# Reshaping a minibinder for an IrrE N-terminal-like domain

The target is an IrrE N-terminal-like domain-containing protein.

Target sequence: MNDNPFEALHSFIAQIPAIENIAGTGIDEAGLWWLKFKIDIRHPLAWQVVQELGHVVNHLSINDRLPTVFYPVSPPPYMNGGPQEFLSWVIENKHKDFKPDDLKTWLEGRLPRPVSDELEWLADDEDDY

Starting binder: QEERSPHGRLTREEFKLFFSWAIAKIKKLKDPERREIAINFVKDTARLQGFDVDELNFEELLQ

Computed backbone of the complex, before any changes:
């Protein structure tokens, strides 16, 4: 009960290339939660990471099963370096019964495996070992 | 007029930087399906932030 409900999701997302900091989390009494992090858009994998997260979290045309959204937001303090060096990004959950651990499970099943291996994010151009 | 962003909307300057970054990446995508997905992501982001998607002129920028 006293455990951080974001611990597993936080640890998972922190392994993803280009994600620099988990800048914050929040959960309200209704169970709606958010997780905010920075992606360094200068990182060579930043675009691939944004595309893959968007595919899972924002659900493509048939992805009604996830009640989540992923989008960039103004960072606080956003004046330090600005968007061309960093963007802040948020994942929001809109359904009370969808938990951070559920999102981790969905991401783990759809993102490159392992997410910490930069070569897996470049699969089109990379030889496996 | 939607107030859908719980964390502060991008400023116009921040959106322009995001847009420029995304367009540069989309121009390098060869797979038409991936290009369309990426274009829709940028359009959806613009709509969420309250920007006019029709003013973005994707066809000209991606030539």
């Amino acid at each position: 009960m006293n455990d951080n409900p974001f611990e597993a999701l936080h640890s998972f997302i922190a392994q993803i290339p280009a994600i620099e900091n988990i800048a914050g989390t929040g959960i309200d009494e209704a169970g709606l939660w958010w997780l905010k992090f920075k992606i360094d858009i200068r990182h060579p994998l930043a675009w691939q990471v944004v595309q893959e997260l968007g595919h899972v979290v924002n659900h493509l045309s048939i992805n009604d099963r996830l009640p989540t959204v992923f989008y960039p937001v103004s960072p606080p303090p956003y004046m330090n370096g600005g968007p061309q060096e960093f963007l802040s990004w948020v994942i929001e959950n809109k359904h009370k019964d969808f938990k951070p651990d559920d999102l981790k499970t969905w991401l783990e099943g759809r993102l490159p495996r392992p997410v910490s291996d930069e070569l897996e994010w470049l699969a089109d151009d990379e030889d496996d070992y | 007029q939607e107030e859908r962003s719980p964390h502060g909307r991008l400023t116009r300057e921040e959106f322009k930087l995001f847009f420029s970054w995304a367009i540069a990446k989309i121009k390098k995508l060869k797979d038409p399906e991936r290009r369309e997905i990426a274009i829709n992501f940028v359009k959806d982001t613009a709509r969420l932030q309250g920007f006019d998607v029709d003013e973005l002129n994707f066809e000209e920028l991606l030539q």

All structures and outcomes described here are computed predictions, and none has been measured in an experiment.

## Helix 1 and the surface around target W47

The first candidate, G8M/E14Y/W21M/I26Y, is a poorer predicted binder than the starting design. In the binder's first helix, W21 lies against target I41, A46, W47, V50 and W89 and hydrogen-bonds to the I41 backbone. Methionine keeps only the W47 contact. Binder Y14 also gives up a hydrogen bond to target S74, while Y26 gains one to the target's W47 backbone. Losing the broad tryptophan ring is a plausible cause, though the substitutions are not tested separately.

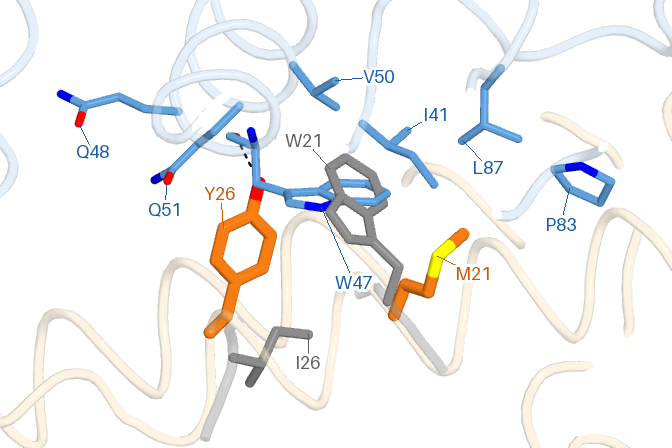
W21M and I26Y near target I41, W47, V50 and Q51, with old side chains in gray, new ones in orange and target residues in blue. Here and below, any dashes link polar atoms that lie close in one sampled model; the text counts only contacts that most of the models share.

L29Y/I37L is computed to be favorable and becomes the parent sequence, the design on which further substitutions are made. In the loop after helix 1, L29 only grazes target W47 and Q51, whereas tyrosine hydrogen-bonds to W47 and rests against target D128. Binder position 37 makes little contact before or after, so the likelier contributor is tyrosine, whose ring and hydroxyl suit a partly aromatic, partly polar surface.

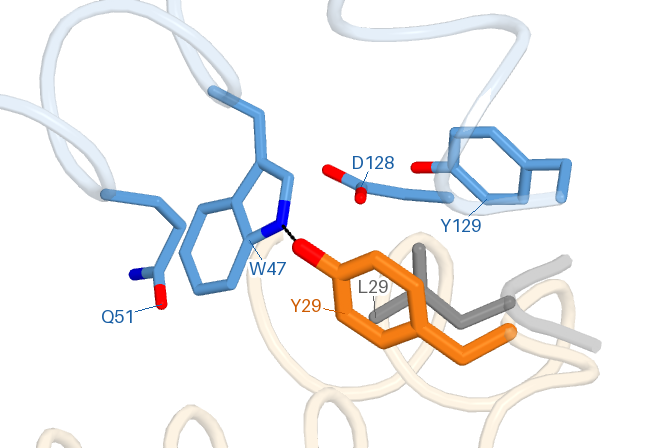
L29Y beside target W47, Q51, D128 and Y129.

For E14R/K25R/K28I/Y29W, the predicted effect is strongly negative, and the parent sequence stays. The candidate cannot be placed reliably on the target, so its contacts are unknown. Reversing the charge of binder E14 may disturb its fit against target S74 and P83, and replacing Y29 may cost the new hydrogen bond to target W47.

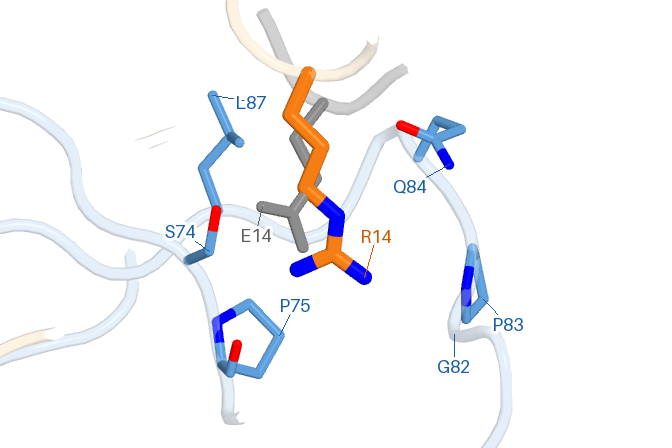
E14R with target S74, P75, P83 and L87.

## Helix 2 and the flanking loops

E14H/K28R/R34E/F41L is a poorer predicted binder and is dropped. On helix 2, F41 nestles among target V50, G54, F70 and W89, but the smaller leucine meets W47 and Q51 instead. R34E trades a salt bridge with target D128 for a negative charge near target D125. Either change could hurt. Meanwhile, binder H14 keeps the hydrogen bond to target S74, and R28 loses touch with target Y129.

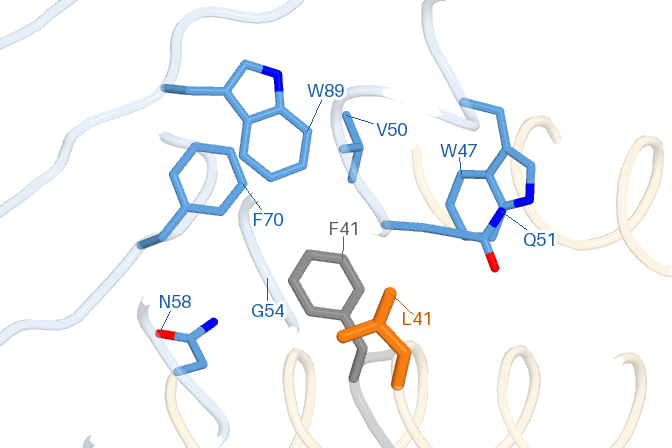
F41L among target W47, V50, Q51, F70 and W89.

S5N/L48M leaves predicted binding essentially unchanged, and neither substitution is kept. Position 5, in the binder's N-terminal loop, has no consistent partner as serine or asparagine. On helix 2, methionine leans on target Y71 as leucine does, suggesting that either hydrophobic side chain can cover that ring.

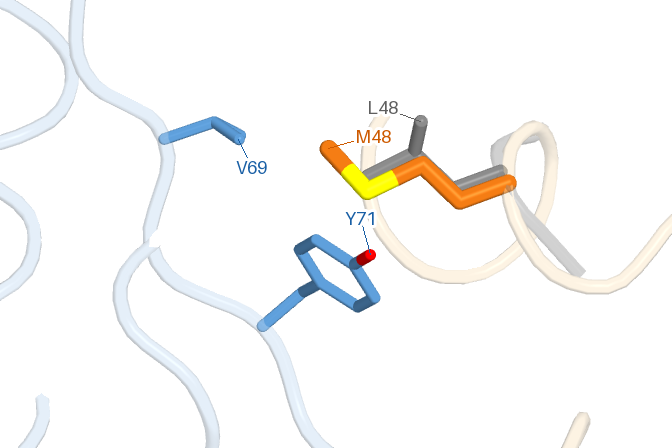
L48M next to target V69 and Y71.

The pair E14Q/L48M is also computed to be neutral, so the parent sequence stands. Glutamine loses some packing but preserves the hydrogen bond to target S74, which suggests that binder position 14 does not need a negative charge. Binder M48 now reaches target V69 as well as Y71, with no evident net benefit.

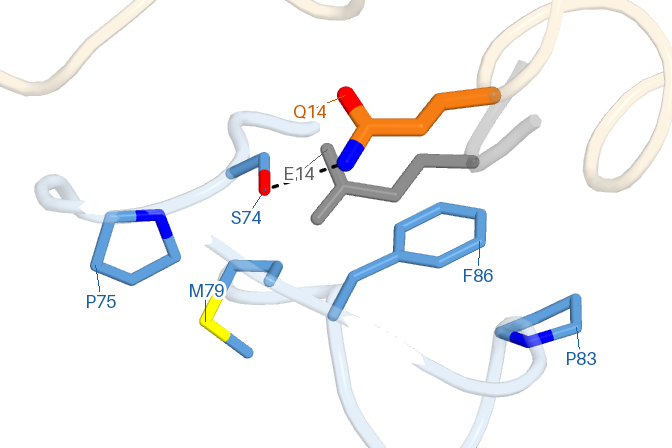
E14Q near target S74, M79, P83 and F86.

With D31S/N40E, the predicted effect is negligible, and the pair is set aside. In the loop between the binder's helices, a glancing contact with target D128 gives way to an equally faint one with E126. Position 40 on helix 2 has no lasting partner in either form, so there appears to be little to gain or lose.

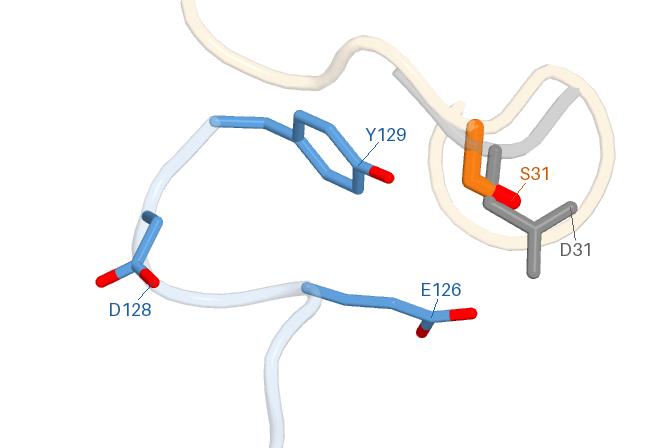
D31S alongside target E126, D128 and Y129.

H7W/G8Y/K28M/K30F is neither a better nor a poorer predicted binder and is not adopted. Binder H7 sits on target strand residues W34, V90 and E92, hydrogen-bonding to the last. Tryptophan covers the same patch plus V73 and bonds to target Y71 instead. Binder position 8 holds target S74 through a backbone hydrogen bond, which survives the larger side chain. Of the two replaced lysines, only position 30 stays against target Y129.

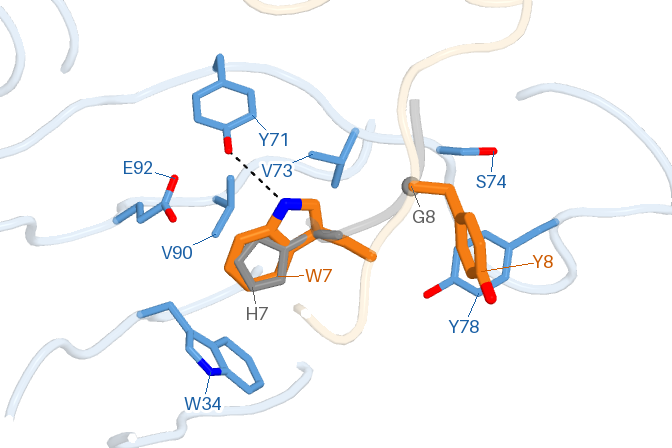
H7W and G8Y with target W34, Y71, V73, S74 and E92.

P6I/K25E/D31S/A38G is a better predicted binder and becomes the parent sequence. The binder shifts on the target. Where A38 on helix 2 only brushes target W47 and Q51, glycine makes a backbone hydrogen bond to Q51, perhaps because losing the methyl group allows a closer approach. Binder E14 and L17 also gain contact with target F86. Binder E25 lies on target W47 as lysine did, while I6 and S31 hardly reach the target. With the whole pose moving, no single substitution can take the credit.

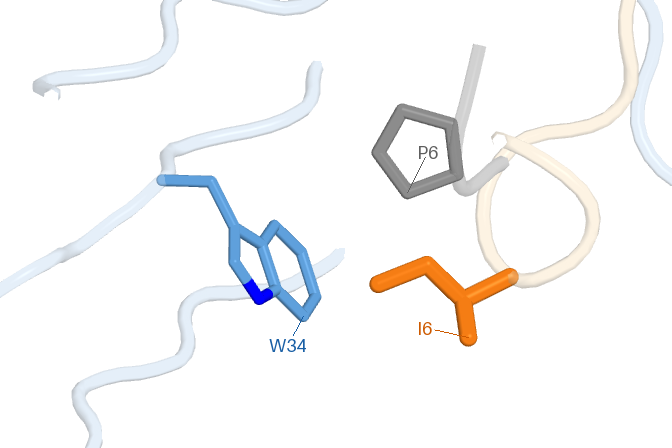
P6I near target W34, with the old binder laid onto the new pose.

I6R/L48V makes no appreciable difference to predicted binding, and the parent sequence is retained. Arginine stays at the fringe, skimming target D28 and W34. Valine still reaches target Y71, so binder position 48 seems to accept a shorter hydrophobic side chain too.

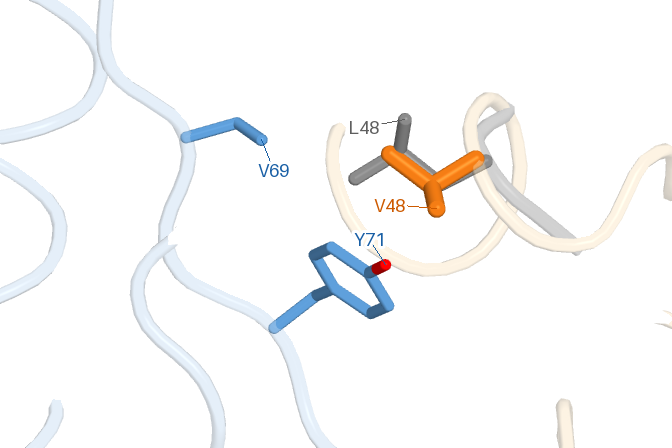
L48V beside target V69 and Y71.

The predicted effect of L37I/D44V/L48M/Q49N, all on helix 2, is positive, and this candidate becomes the parent sequence. Binder D44 hydrogen-bonds to target N58 and H59, whereas valine simply rests on N58. Binder M48 adds target V69 to its Y71 contact, I37 stays against target Q51 and H55, and N49 preserves the bond to the target's P72 backbone. Elsewhere, binder S5 gains a hydrogen bond to target Y71. Valine may spare the cost of stripping water from a charged group, but its contribution is not isolated.

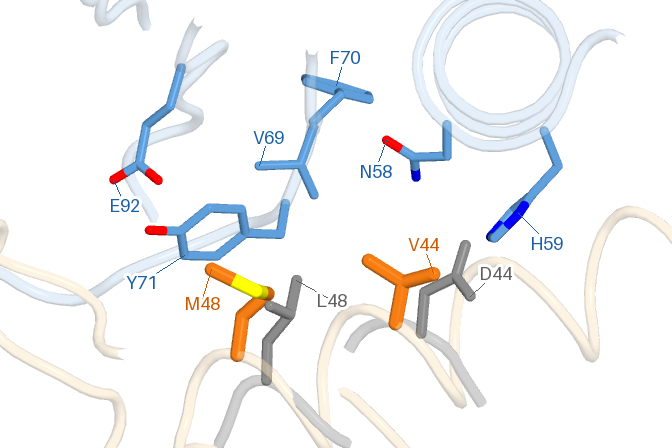
D44V and L48M facing target N58, H59, V69 and Y71.

## The aromatic core and its rim

W21L/I26L/K28V/M48Y is computed to be highly unfavorable and is discarded. Binder W21 spans target I41, W47 and W89, but leucine touches only W47. Binder positions 22 and 26 both lose hold of target W47, and V28 finds no stable partner. Binder Y48 adds a hydrogen bond to target K94, which apparently cannot offset the thinner packing along helix 1.

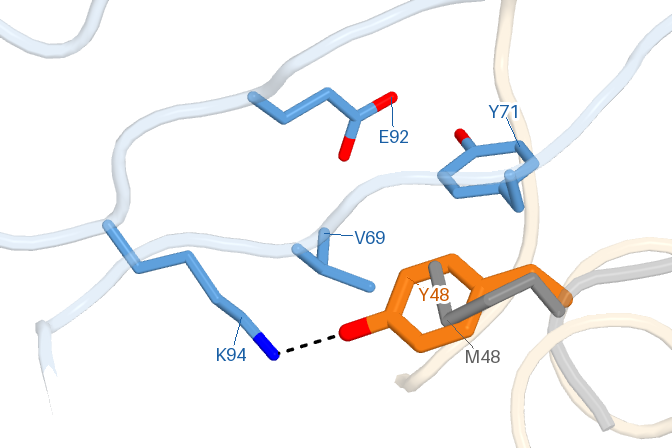
M48Y with target V69, Y71, E92 and K94.

L17I/S31K comes out level with the parent sequence in predicted binding and is not carried forward. On helix 1, L17 contacts target M79, P83 and F86, while isoleucine meets only Q84. Binder K31 forms a salt bridge with target D128, where serine had little contact at all. The loss and gain may cancel, or both may be minor.

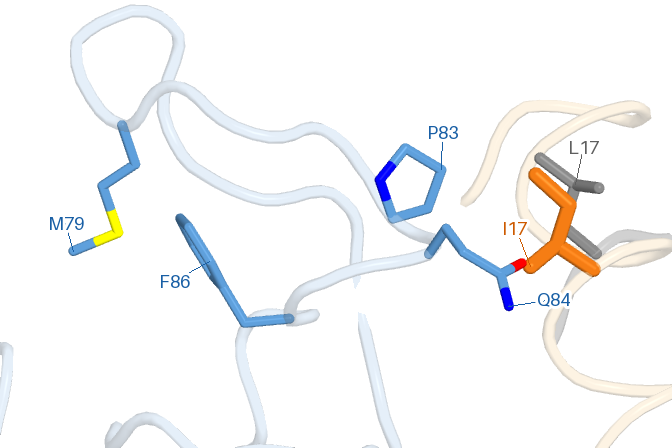
L17I near target M79, P83, Q84 and F86.

A22M/Y29E/F41M/M48Y is a much poorer predicted binder, so the parent sequence holds. Binder F41 fills a site lined by target W47, V50, G54, F70, Y71, P72 and W89, of which methionine retains only F70. A flexible chain is probably a weak replacement for a flat ring here. Y29E keeps contact with target W47 and hydrogen-bonds to it, but loses the bonds to target Q48 and Q51 and brings negative charge toward the target's acidic tail. Binder positions 22 and 48 keep their partners, making them less obvious suspects.

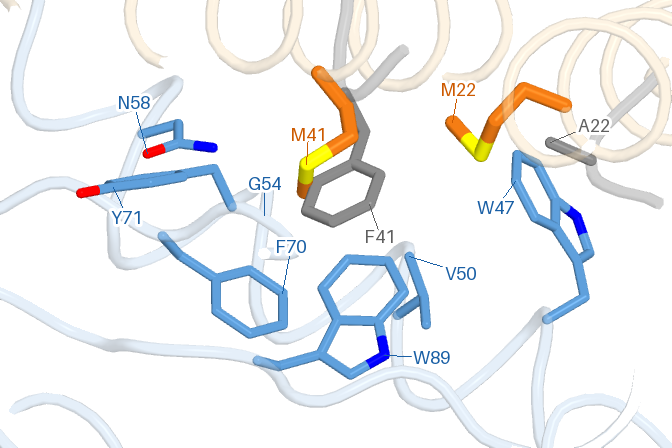
F41M and A22M among target W47, V50, F70 and W89.

## From the target's strands across to W47

For H7V/L10M, the computed effect is neutral, and the parent sequence is unchanged. In the binder's N-terminal loop, valine still touches target K36 and V73 but lacks histidine's hydrogen bonds to K36 and E92. Methionine keeps target V73 and exchanges S74 and F86 for P72 and L87, while binder I6 settles onto target W34. This loop seems able to repack at little cost.

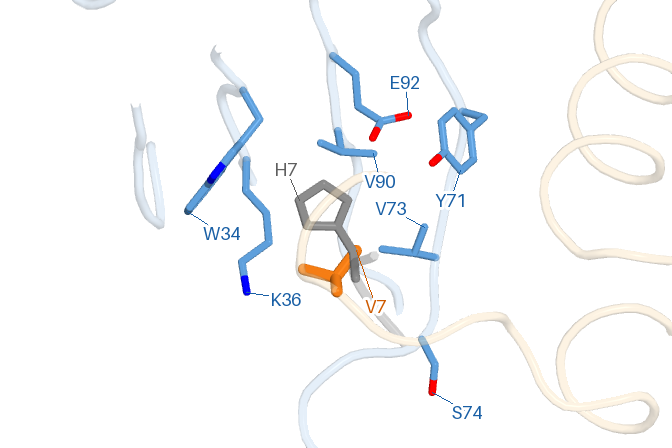
H7V beside target W34, K36, V73, V90 and E92.

L10F/E14R/T45R/M48F has a strongly negative predicted effect and is rejected. No trustworthy bound arrangement emerges, so only the old contacts offer clues. Binder E14 hydrogen-bonds to target S74 and the M79 backbone, T45 sits against target P72, and L10 and M48 reach the target's V69 to V73 strand. Bulkier residues could crowd these sites. Both candidates carrying E14R lack a reliable pose, which casts suspicion on it without proving it responsible.

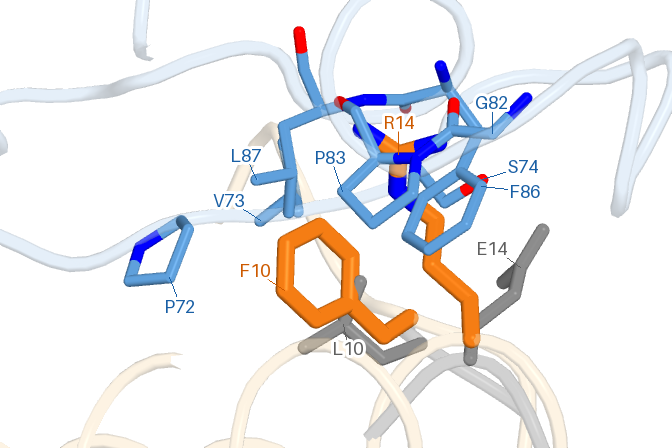
E14R and L10F near target P72, V73, S74 and F86, with the variant laid onto the parent's pose.

W21V/A22I is computed to be unfavorable and is not kept. Like methionine and leucine before it, valine at binder position 21 touches target W47 but loses I41 and W89. Isoleucine retains alanine's contact with target W47, while binder I26 loses its own. The missing tryptophan ring is again a likely explanation, although added bulk at position 22 may contribute.

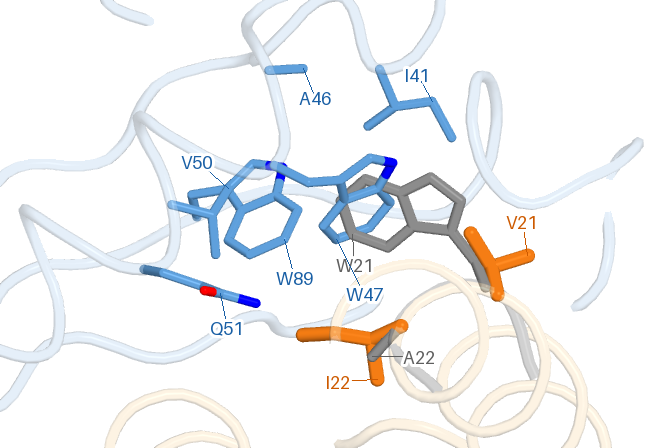
W21V and A22I with target I41, W47, V50 and W89.

## The interface as a whole

The best design overall is the one produced by L37I/D44V/L48M/Q49N. It is a far better predicted binder than the start, with a confidently modelled interface. Because position 37 returns to isoleucine, its net substitutions are P6I/K25E/L29Y/D31S/A38G/D44V/L48M/Q49N.

Final binder: QEERSIHGRLTREEFKLFFSWAIAEIKKYKSPERREIGINFVKVTARMNGFDVDELNFEELLQ

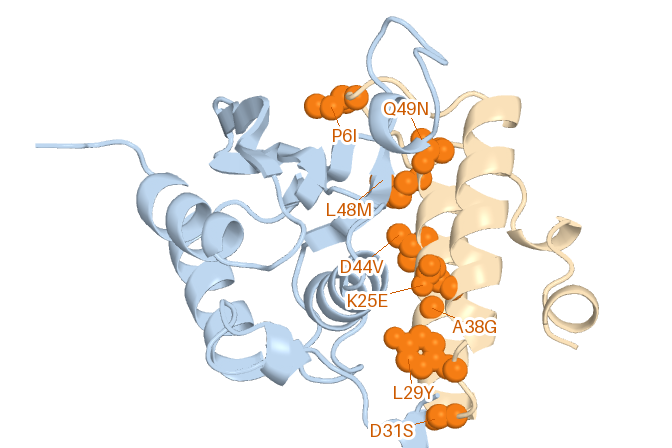
The final complex, with the target in pale blue, the binder in pale orange and side chains that differ from the start as orange spheres.

The predictions favor large aromatic side chains at binder positions 21 and 41, where tryptophan and phenylalanine cover the hydrophobic surface around target W47 and W89, supported by binder F18, A22 and I26. At the rim, they favor tyrosine at binder position 29, combining packing with hydrogen bonds to target Q48 and Q51, and a positive R34 near the target's acidic residues. Binder position 14 appears to suit glutamate or glutamine, either of which can hydrogen-bond to target S74.

Along helix 2, the favored design has a tiny G38, compact V44 and T45, and a hydrophobic residue at position 48, where leucine, methionine and valine all serve against target Y71. The binder's N-terminal loop tolerates considerable variety.

Since every candidate combines substitutions, the warnings are inferences too. The predictions argue against shrinking binder W21 or F41, placing negative charge at positions 29 or 34 near the target's acidic tail, and introducing arginine at positions 14 or 45.